Nanobody mutations against a clostridial Rrf2 family protein

How do you grip a surface that is mostly polar? This site on an Rrf2 family protein from Clostridia mixes charged side chains and exposed backbone with a few aliphatic residues, so a binder has to make up for the water it displaces.

Target sequence: MMITRESDYAIRIIRALKDGELLPLEQICQRELVPKQFAYKILKKLERSGLVSIRRGAGGGCILNRSLADLTLLDIIKAADEEFFLNPCLDSQYHCGYAASFDGCKVHCELARVQRVLEEELKRTSLDRLFNESG

Starting nanobody (VHH): QVQLQESGGGLVQPGGSLRLSCAASGFTFSLFLMSWVRQAPGEGREWVSFINAKGNHIYYADSVKGRFTIARDNVKNTLYLLMDSLKSDDTAVYYCAKGAAFFEGSEGVYWGQGTQVTVSS

This is the structural model for those sequences.
Amino acid sequence: MMITRESDYAIRIIRALKDGELLPLEQICQRELVPKQFAYKILKKLERSGLVSIRRGAGGGCILNRSLADLTLLDIIKAADEEFFLNPCLDSQYHCGYAASFDGCKVHCELARVQRVLEEELKRTSLDRLFNESG
Amino acid sequence: QVQLQESGGGLVQPGGSLRLSCAASGFTFSLFLMSWVRQAPGEGREWVSFINAKGNHIYYADSVKGRFTIARDNVKNTLYLLMDSLKSDDTAVYYCAKGAAFFEGSEGVYWGQGTQVTVSS
């Protein structure tokens, strides 16, 4: 499955925050039907990427660090999913035994091309438009 | 390059007022949450206030609530902190920050150079 559960939940969390206010985690989870256990894990990833900030304790919650006007689905997917690749061989840290024995791999090259097309398509629409336009 | 330049600090008596300004450049100011953070001598950095990109959601630390007012001008790319009823405990270097580093675990935050505020009789 190309869009993981983590990426799906991350997109939902960002959608809950679209108005720019500080929201308690429980309210985010209730609004977007995200299991609380998964929300904590995903929020930490979103925080490490600089997309949200988390305040713990009474009066705490989560808030966007950025307007959604310059963010895309790809940004959220990359923040939530350390490895967003069609095939493991596209990961720069992966070593394919076949490619290591030869000067390149034609399957790798074709998958890299498709990966770039996928990423470009995911960058076409801002999250502001995606979450706030009717339709 | 992200650049944040704070100004407006100085020496003031208890009960006095100051207005801090932060001129921002090198990024699209109107797209980011902005904050004020302060650091007293020998202390860690303490979060003071934040304002979301649109400017319609504002939060203050309990220690300054009711005395400080944060504002932003997205046309002039400037963040403000109006400080009233100043106390000696407010003495610190005040930093403008891009993002909400004052929340636990915040990352990707950029800081200004700081402006000194000294409240003494």

All structures and binding effects here are computed rather than measured, and may be mistaken. Numbering is sequential along each chain, with no antibody scheme.

At the start, the binder's CDR1 lies along the target's N65 to D70 loop, CDR2 meets target D19 to E21 and I63, and CDR3 reaches the target's S53 to R55 strand. Every mutation is in the binder, and each mutant is built on and compared with the running best, initially the starting sequence.

H57N replaces a CDR2 histidine that hydrogen bonds to the target's D19 backbone and rests against G20 and E21. Predicted affinity falls. The asparagine bonds to the backbone of both D19 and G20 but leaves E21, suggesting that the ring's coverage of this loop is worth more than another hydrogen bond.

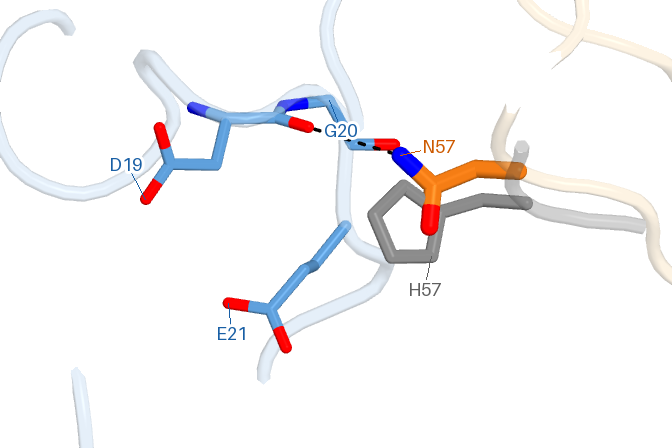
H57N beside target D19, G20 and E21, with the old side chain gray, the new one orange and target residues blue. Dashes in these pictures mark polar contacts in a single prediction; the discussion ignores those that don't recur across predictions.

L33V/A53K changes a CDR1 leucine that lies against target I63 and pairs backbones with N65, plus a CDR2 alanine that grazes target S67. Predicted affinity is far lower. No reliable binding pose emerges. The shorter, beta-branched valine may fit poorly or the lysine may crowd the loop, but their effects cannot be separated.

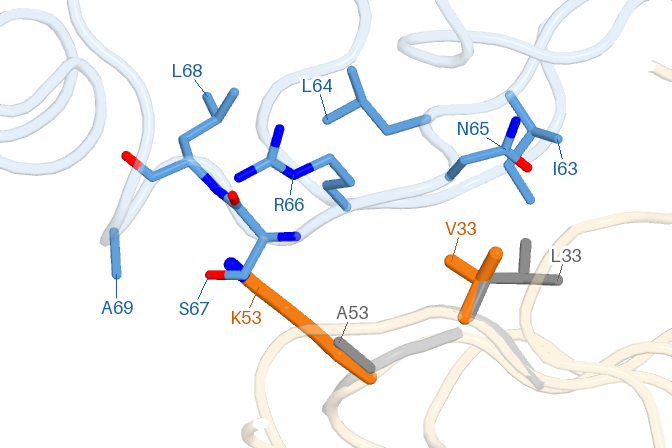
L33V/A53K laid onto the earlier design's pose, near target I63, N65 and S67.

G105L/E107K alters CDR3, where the glycine has no lasting target contact and the glutamate just brushes target E47 and R48. Predicted affinity is essentially unchanged, and the mutant is not kept. The lysine reaches target S49 while the leucine finds no steady partner, so the pair seems to add little.

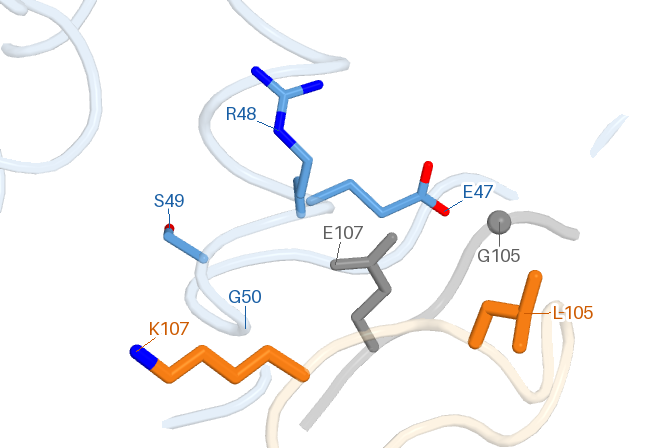
G105L/E107K with target E47, R48, S49 and G50.

Y59W enlarges a CDR2 tyrosine that has no consistent contact in the starting complex. It underperforms badly in silico. The tryptophan does reach target L22 and I63, so contacts alone do not explain the loss. Accommodating its rigid bulk may strain the surrounding interface.

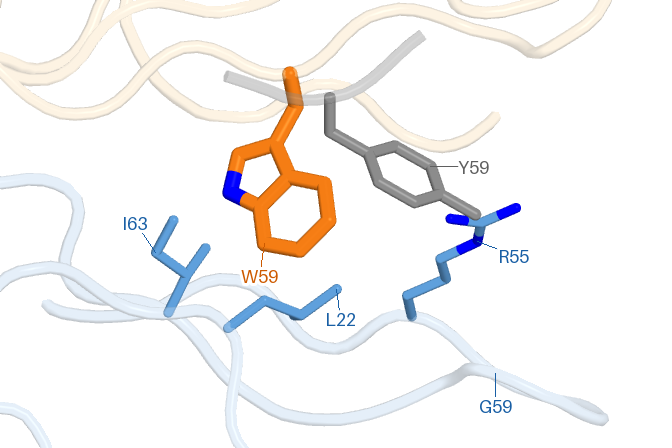
Y59W among target L22, R55, G59 and I63.

F103H swaps the CDR3 phenylalanine lying across target S53, I54 and R55. Predicted affinity rises, making this the running best. The histidine trades that packing for a hydrogen bond to the I54 backbone. Exposed strand backbone plausibly prefers a ring with polar nitrogens to a purely hydrocarbon one.

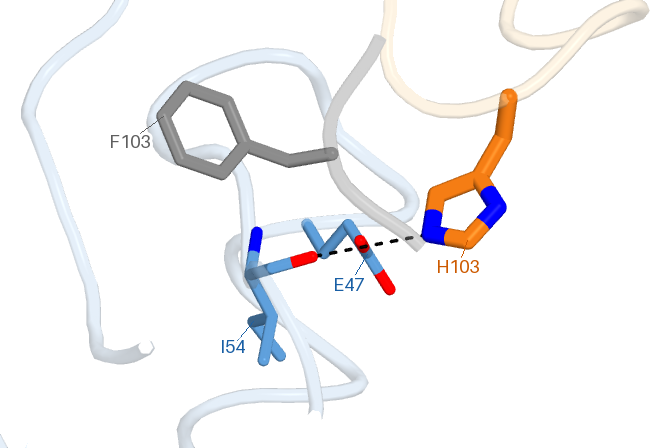
F103H near target E47 and I54, with the old binder laid onto the new pose.

Y59F removes the hydroxyl from binder Y59, which in this background touches target L22 and hydrogen bonds to its backbone. Predicted affinity is lower. Phenylalanine keeps the packing without the bond, although binder H103 gains one to the target's R56 backbone. An aromatic ring here is apparently better tolerated when it carries a polar anchor.

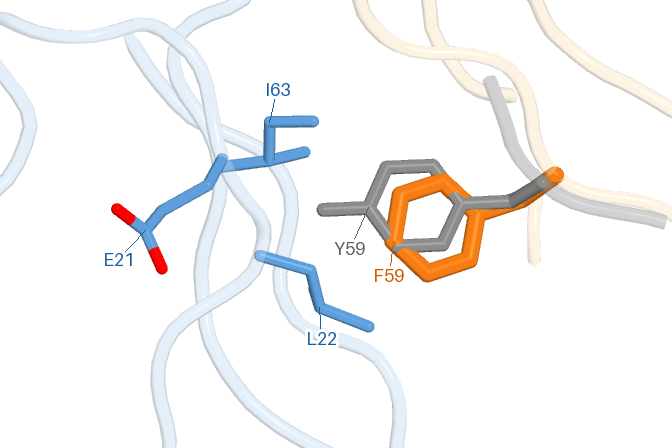
Y59F next to target E21, L22 and I63.

G105D/G108A replaces two CDR3 glycines, the first without a steady partner and the second skimming target G50. The pair outperforms in silico and joins F103H in the running best. Binder D105 forms a salt bridge with target R56, binder H103 bonds to that arginine's backbone, and the new alanine still only skims G50. Charge pairing is a likely contributor, though losing either glycine could also stiffen the loop.

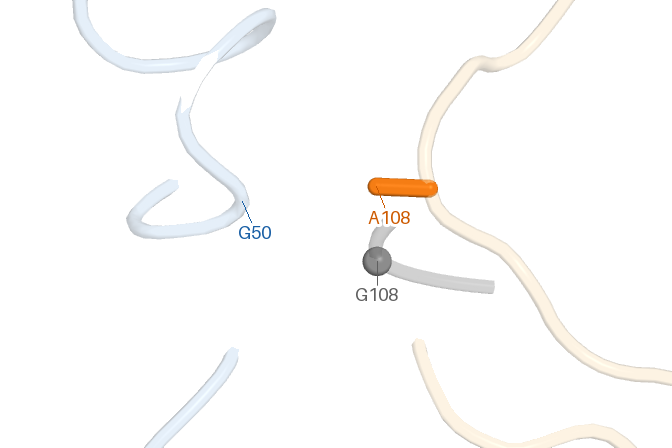
G108A beside target G50.

H103F puts phenylalanine back in place of the histidine, which now leans on target R56 and bonds to its backbone. Predicted affinity falls. The phenylalanine makes no stable contact, binder D105 loses its salt bridge, and binder F102 leaves target I63, while binder A53 gains contact with target S67. The histidine seems to help position its CDR3 neighbors.

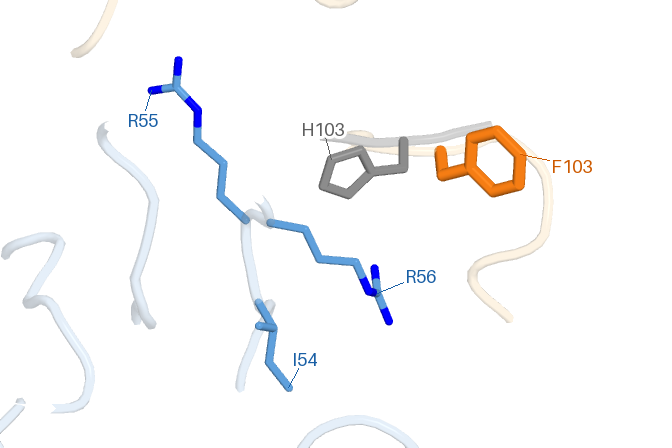
H103F with target I54, R55 and R56.

G99D adds a carboxylate at a CDR3 glycine that only just reaches target N65. Predicted affinity falls sharply. The complex has no dependable pose, so any reason is tentative, but there may be no room for a side chain, especially a charged one.

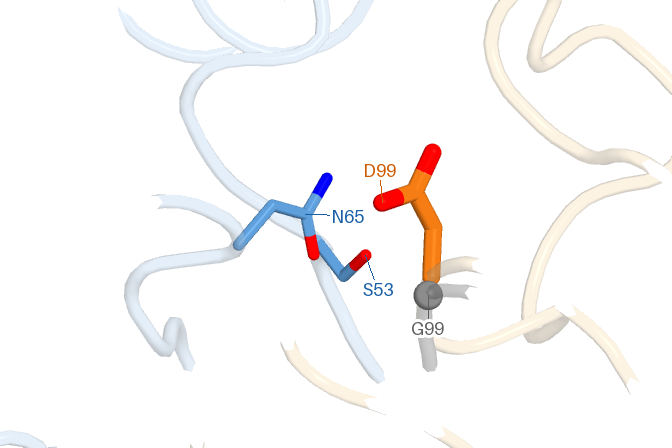
G99D near target S53 and N65.

Y59S/A100R changes the tyrosine bonded to target L22 and a CDR3 alanine whose backbone hydrogen bonds to target S53 and N65. This mutant underperforms by a wide margin in silico. It cannot be placed with confidence. Arginine may be too large where the main chain approaches so closely, though the serine could contribute too.

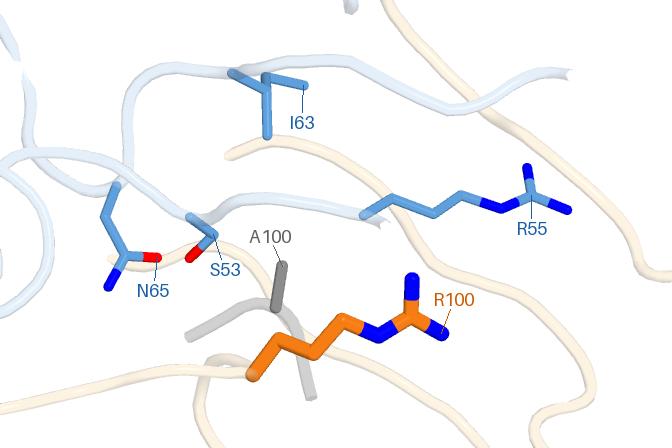
A100R with target S53, R55, I63 and N65.

Y59V/A100L puts aliphatic residues at those same positions, facing target L22 and target S53 and N65 respectively. Again predicted affinity is much lower, and the pose is uncertain. Crowding at binder position 100 would fit both mutants, but each also replaces the tyrosine.

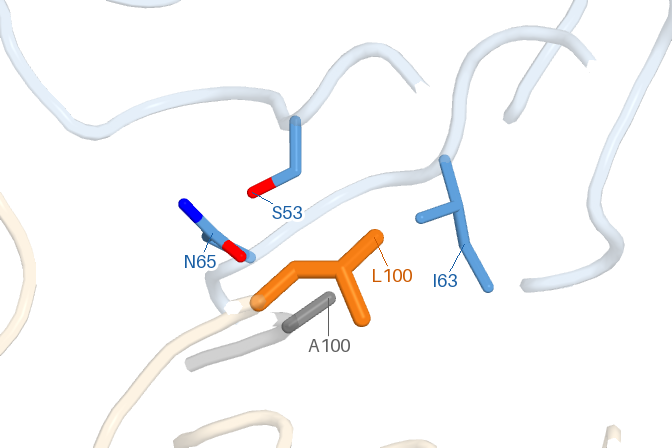
A100L with target S53, I63 and N65.

L31A trims a CDR1 leucine that pairs backbones with target S67 and sits against S67 and D70. The result is lower predicted affinity. The backbone bond and D70 contact survive, but packing against S67 is lost at this position. Binder A53 now touches that serine, apparently without making up for the leucine's surface.

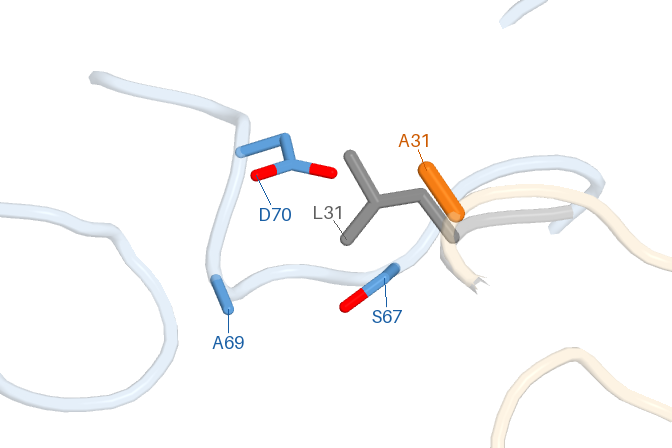
L31A beside target S67, A69 and D70.

G99L/H103E replaces the glycine near target N65 and the histidine holding target R56. Predicted affinity falls steeply, and no trustworthy pose remains. Leucine could crowd the base of CDR3, while a charged glutamate cannot donate a hydrogen bond as histidine can. Either or both may be responsible.

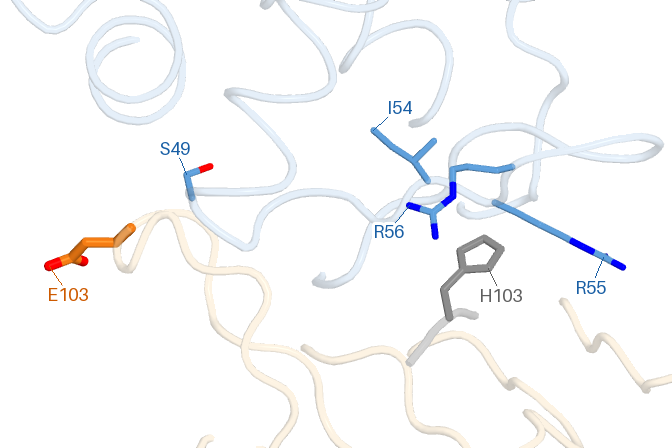
H103E laid onto the earlier design's pose, near target I54, R55 and R56.

L33Y enlarges the leucine that contacts target I63 and N65. It underperforms in silico. Tyrosine keeps the backbone pairing and spreads onto target G20, L64 and R66, and binder H103 gains a bond to the target's I54 backbone. However, binder A100 loses its bond to target S53 and binder D105 its salt bridge, so the extra bulk probably shifts CDR3.

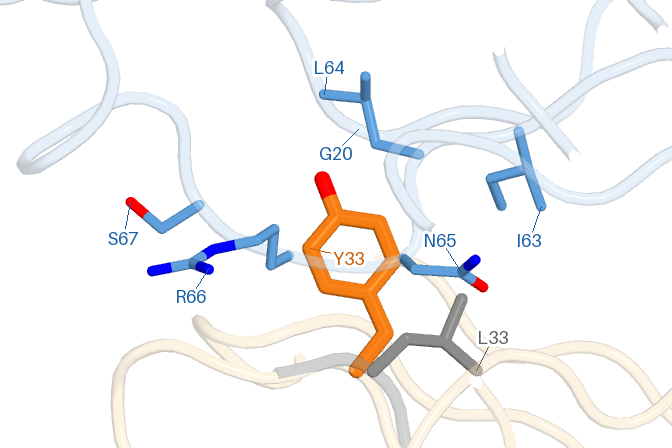
L33Y among target G20 and I63 to S67.

Y59M exchanges the tyrosine, with its packing and hydrogen bond at target L22, for a flexible thioether. Predicted affinity is higher, and the mutation is carried forward. Methionine only grazes target R55, but binder F102 now reaches target L22 and binder E107 forms a salt bridge with target K44. On the cost side, E107 nears the like-charged target E47, and binder A100 loses its bond to target N65. Removing the rigid ring may let the interface settle better overall.

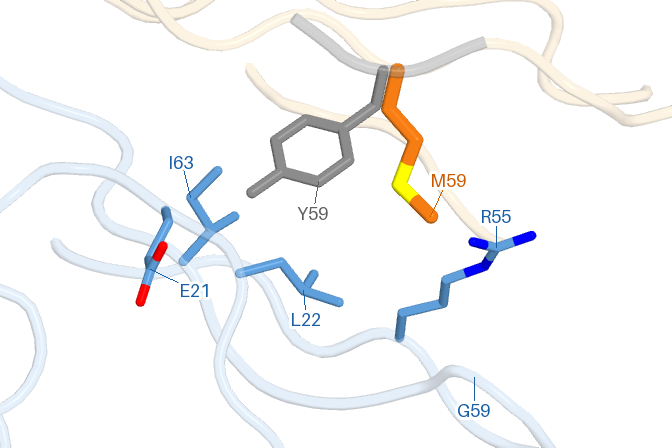
Y59M with target E21, L22, R55 and I63.

H103S/D105S shortens both the histidine bonded to the target's R56 backbone and the aspartate paired with its charge. Predicted affinity falls. Neither serine holds a contact, and binder E107 moves away from target K44 and E47, although binder A100 regains target N65. Serine probably lacks the reach and charge to secure this end of the loop.

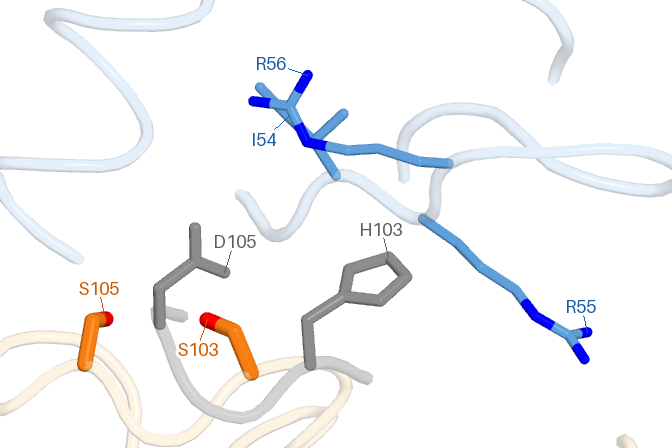
H103S/D105S near target I54, R55 and R56.

A100Q/F102E alters the alanine bonded to target S53 and a CDR3 phenylalanine nestled among target L22, S53, I54, R55 and I63. Predicted affinity is far lower, with no convincing pose. Putting a carboxylate on that partly hydrophobic patch is likely costly, and the glutamine may add crowding, but neither is tested alone.

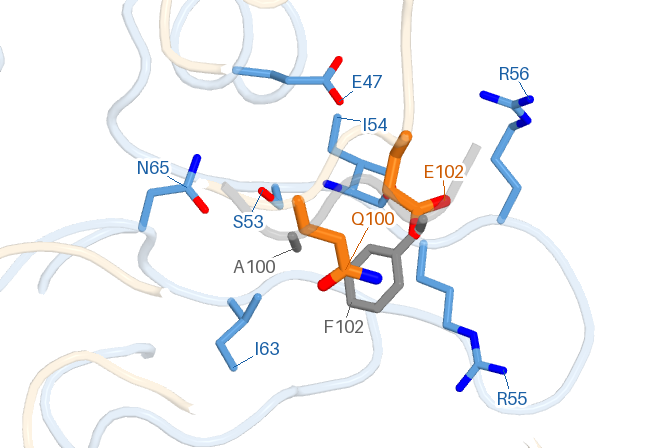
A100Q/F102E laid onto the earlier design's pose, near target S53, I54, R55, I63 and N65.

N52L/H103Q changes a CDR2 asparagine lightly touching target G20, along with the histidine on target R56. The mutant underperforms heavily in silico. Leucine settles against G20, but binder H57 loses its hold on target D19 to E21. Glutamine merely brushes target I54 to R56, while binder A100 recovers its bond to target N65. The loss plausibly reflects two loops loosening at once.

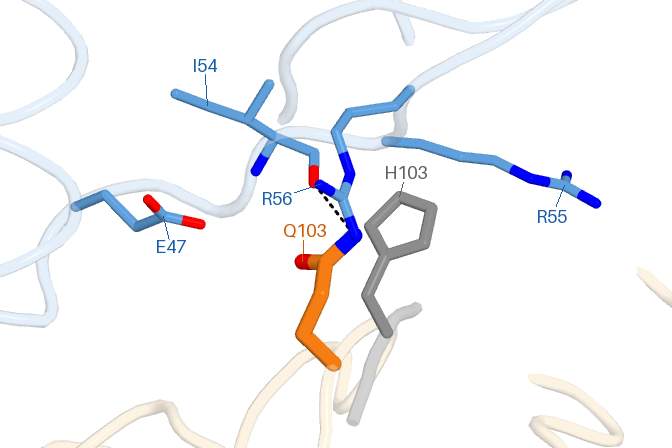
H103Q with target E47, I54, R55 and R56.

The best design overall carries Y59M/F103H/D105 in place of glycine and A108 in place of glycine, written Y59M/F103H/G105D/G108A. It has a confidently modelled interface and much higher predicted affinity than the start.

Final sequence: QVQLQESGGGLVQPGGSLRLSCAASGFTFSLFLMSWVRQAPGEGREWVSFINAKGNHIMYADSVKGRFTIARDNVKNTLYLLMDSLKSDDTAVYYCAKGAAFHEDSEAVYWGQGTQVTVSS

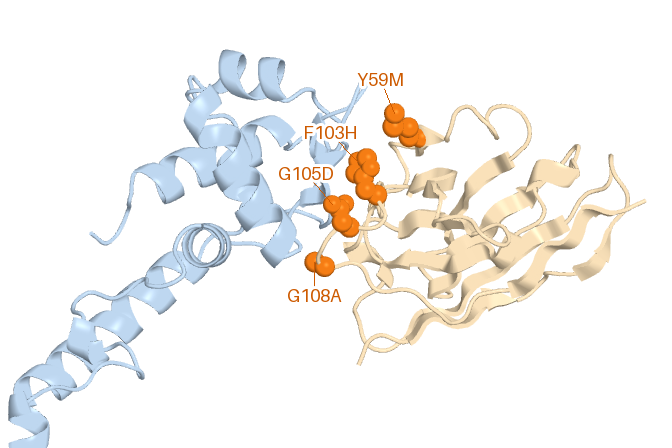
The final complex, with the target pale blue, the binder pale orange and the Y59M/F103H/G105D/G108A side chains as orange spheres.

For this target, the predictions favor backbone pairing supported by moderately sized hydrophobic residues: binder L31 at target S67, and binder L33 at target N65 and I63. Aromatics supply further packing, with binder F32 on target R66, W47 on target R55, F50 on target I63, and F102 across target L22 and the neighboring strands.

At the polar edges, they favor histidines at binder positions 57 and 103, which combine packing with hydrogen bonds to target backbone. Acidic residues face the basic ones, with binder D105 at target R56 and binder E107 at target K44 and R48, though neither charge is tested alone. At binder position 59, flexible methionine ranks above every aromatic tried.

The predictions argue against shrinking binder L31, enlarging L33 or replacing either histidine. Keeping binder G99 and A100 small and F102 hydrophobic also looks safest, although the evidence for the last two comes only from double mutants. Added contact at one position is not enough if neighboring loops lose theirs.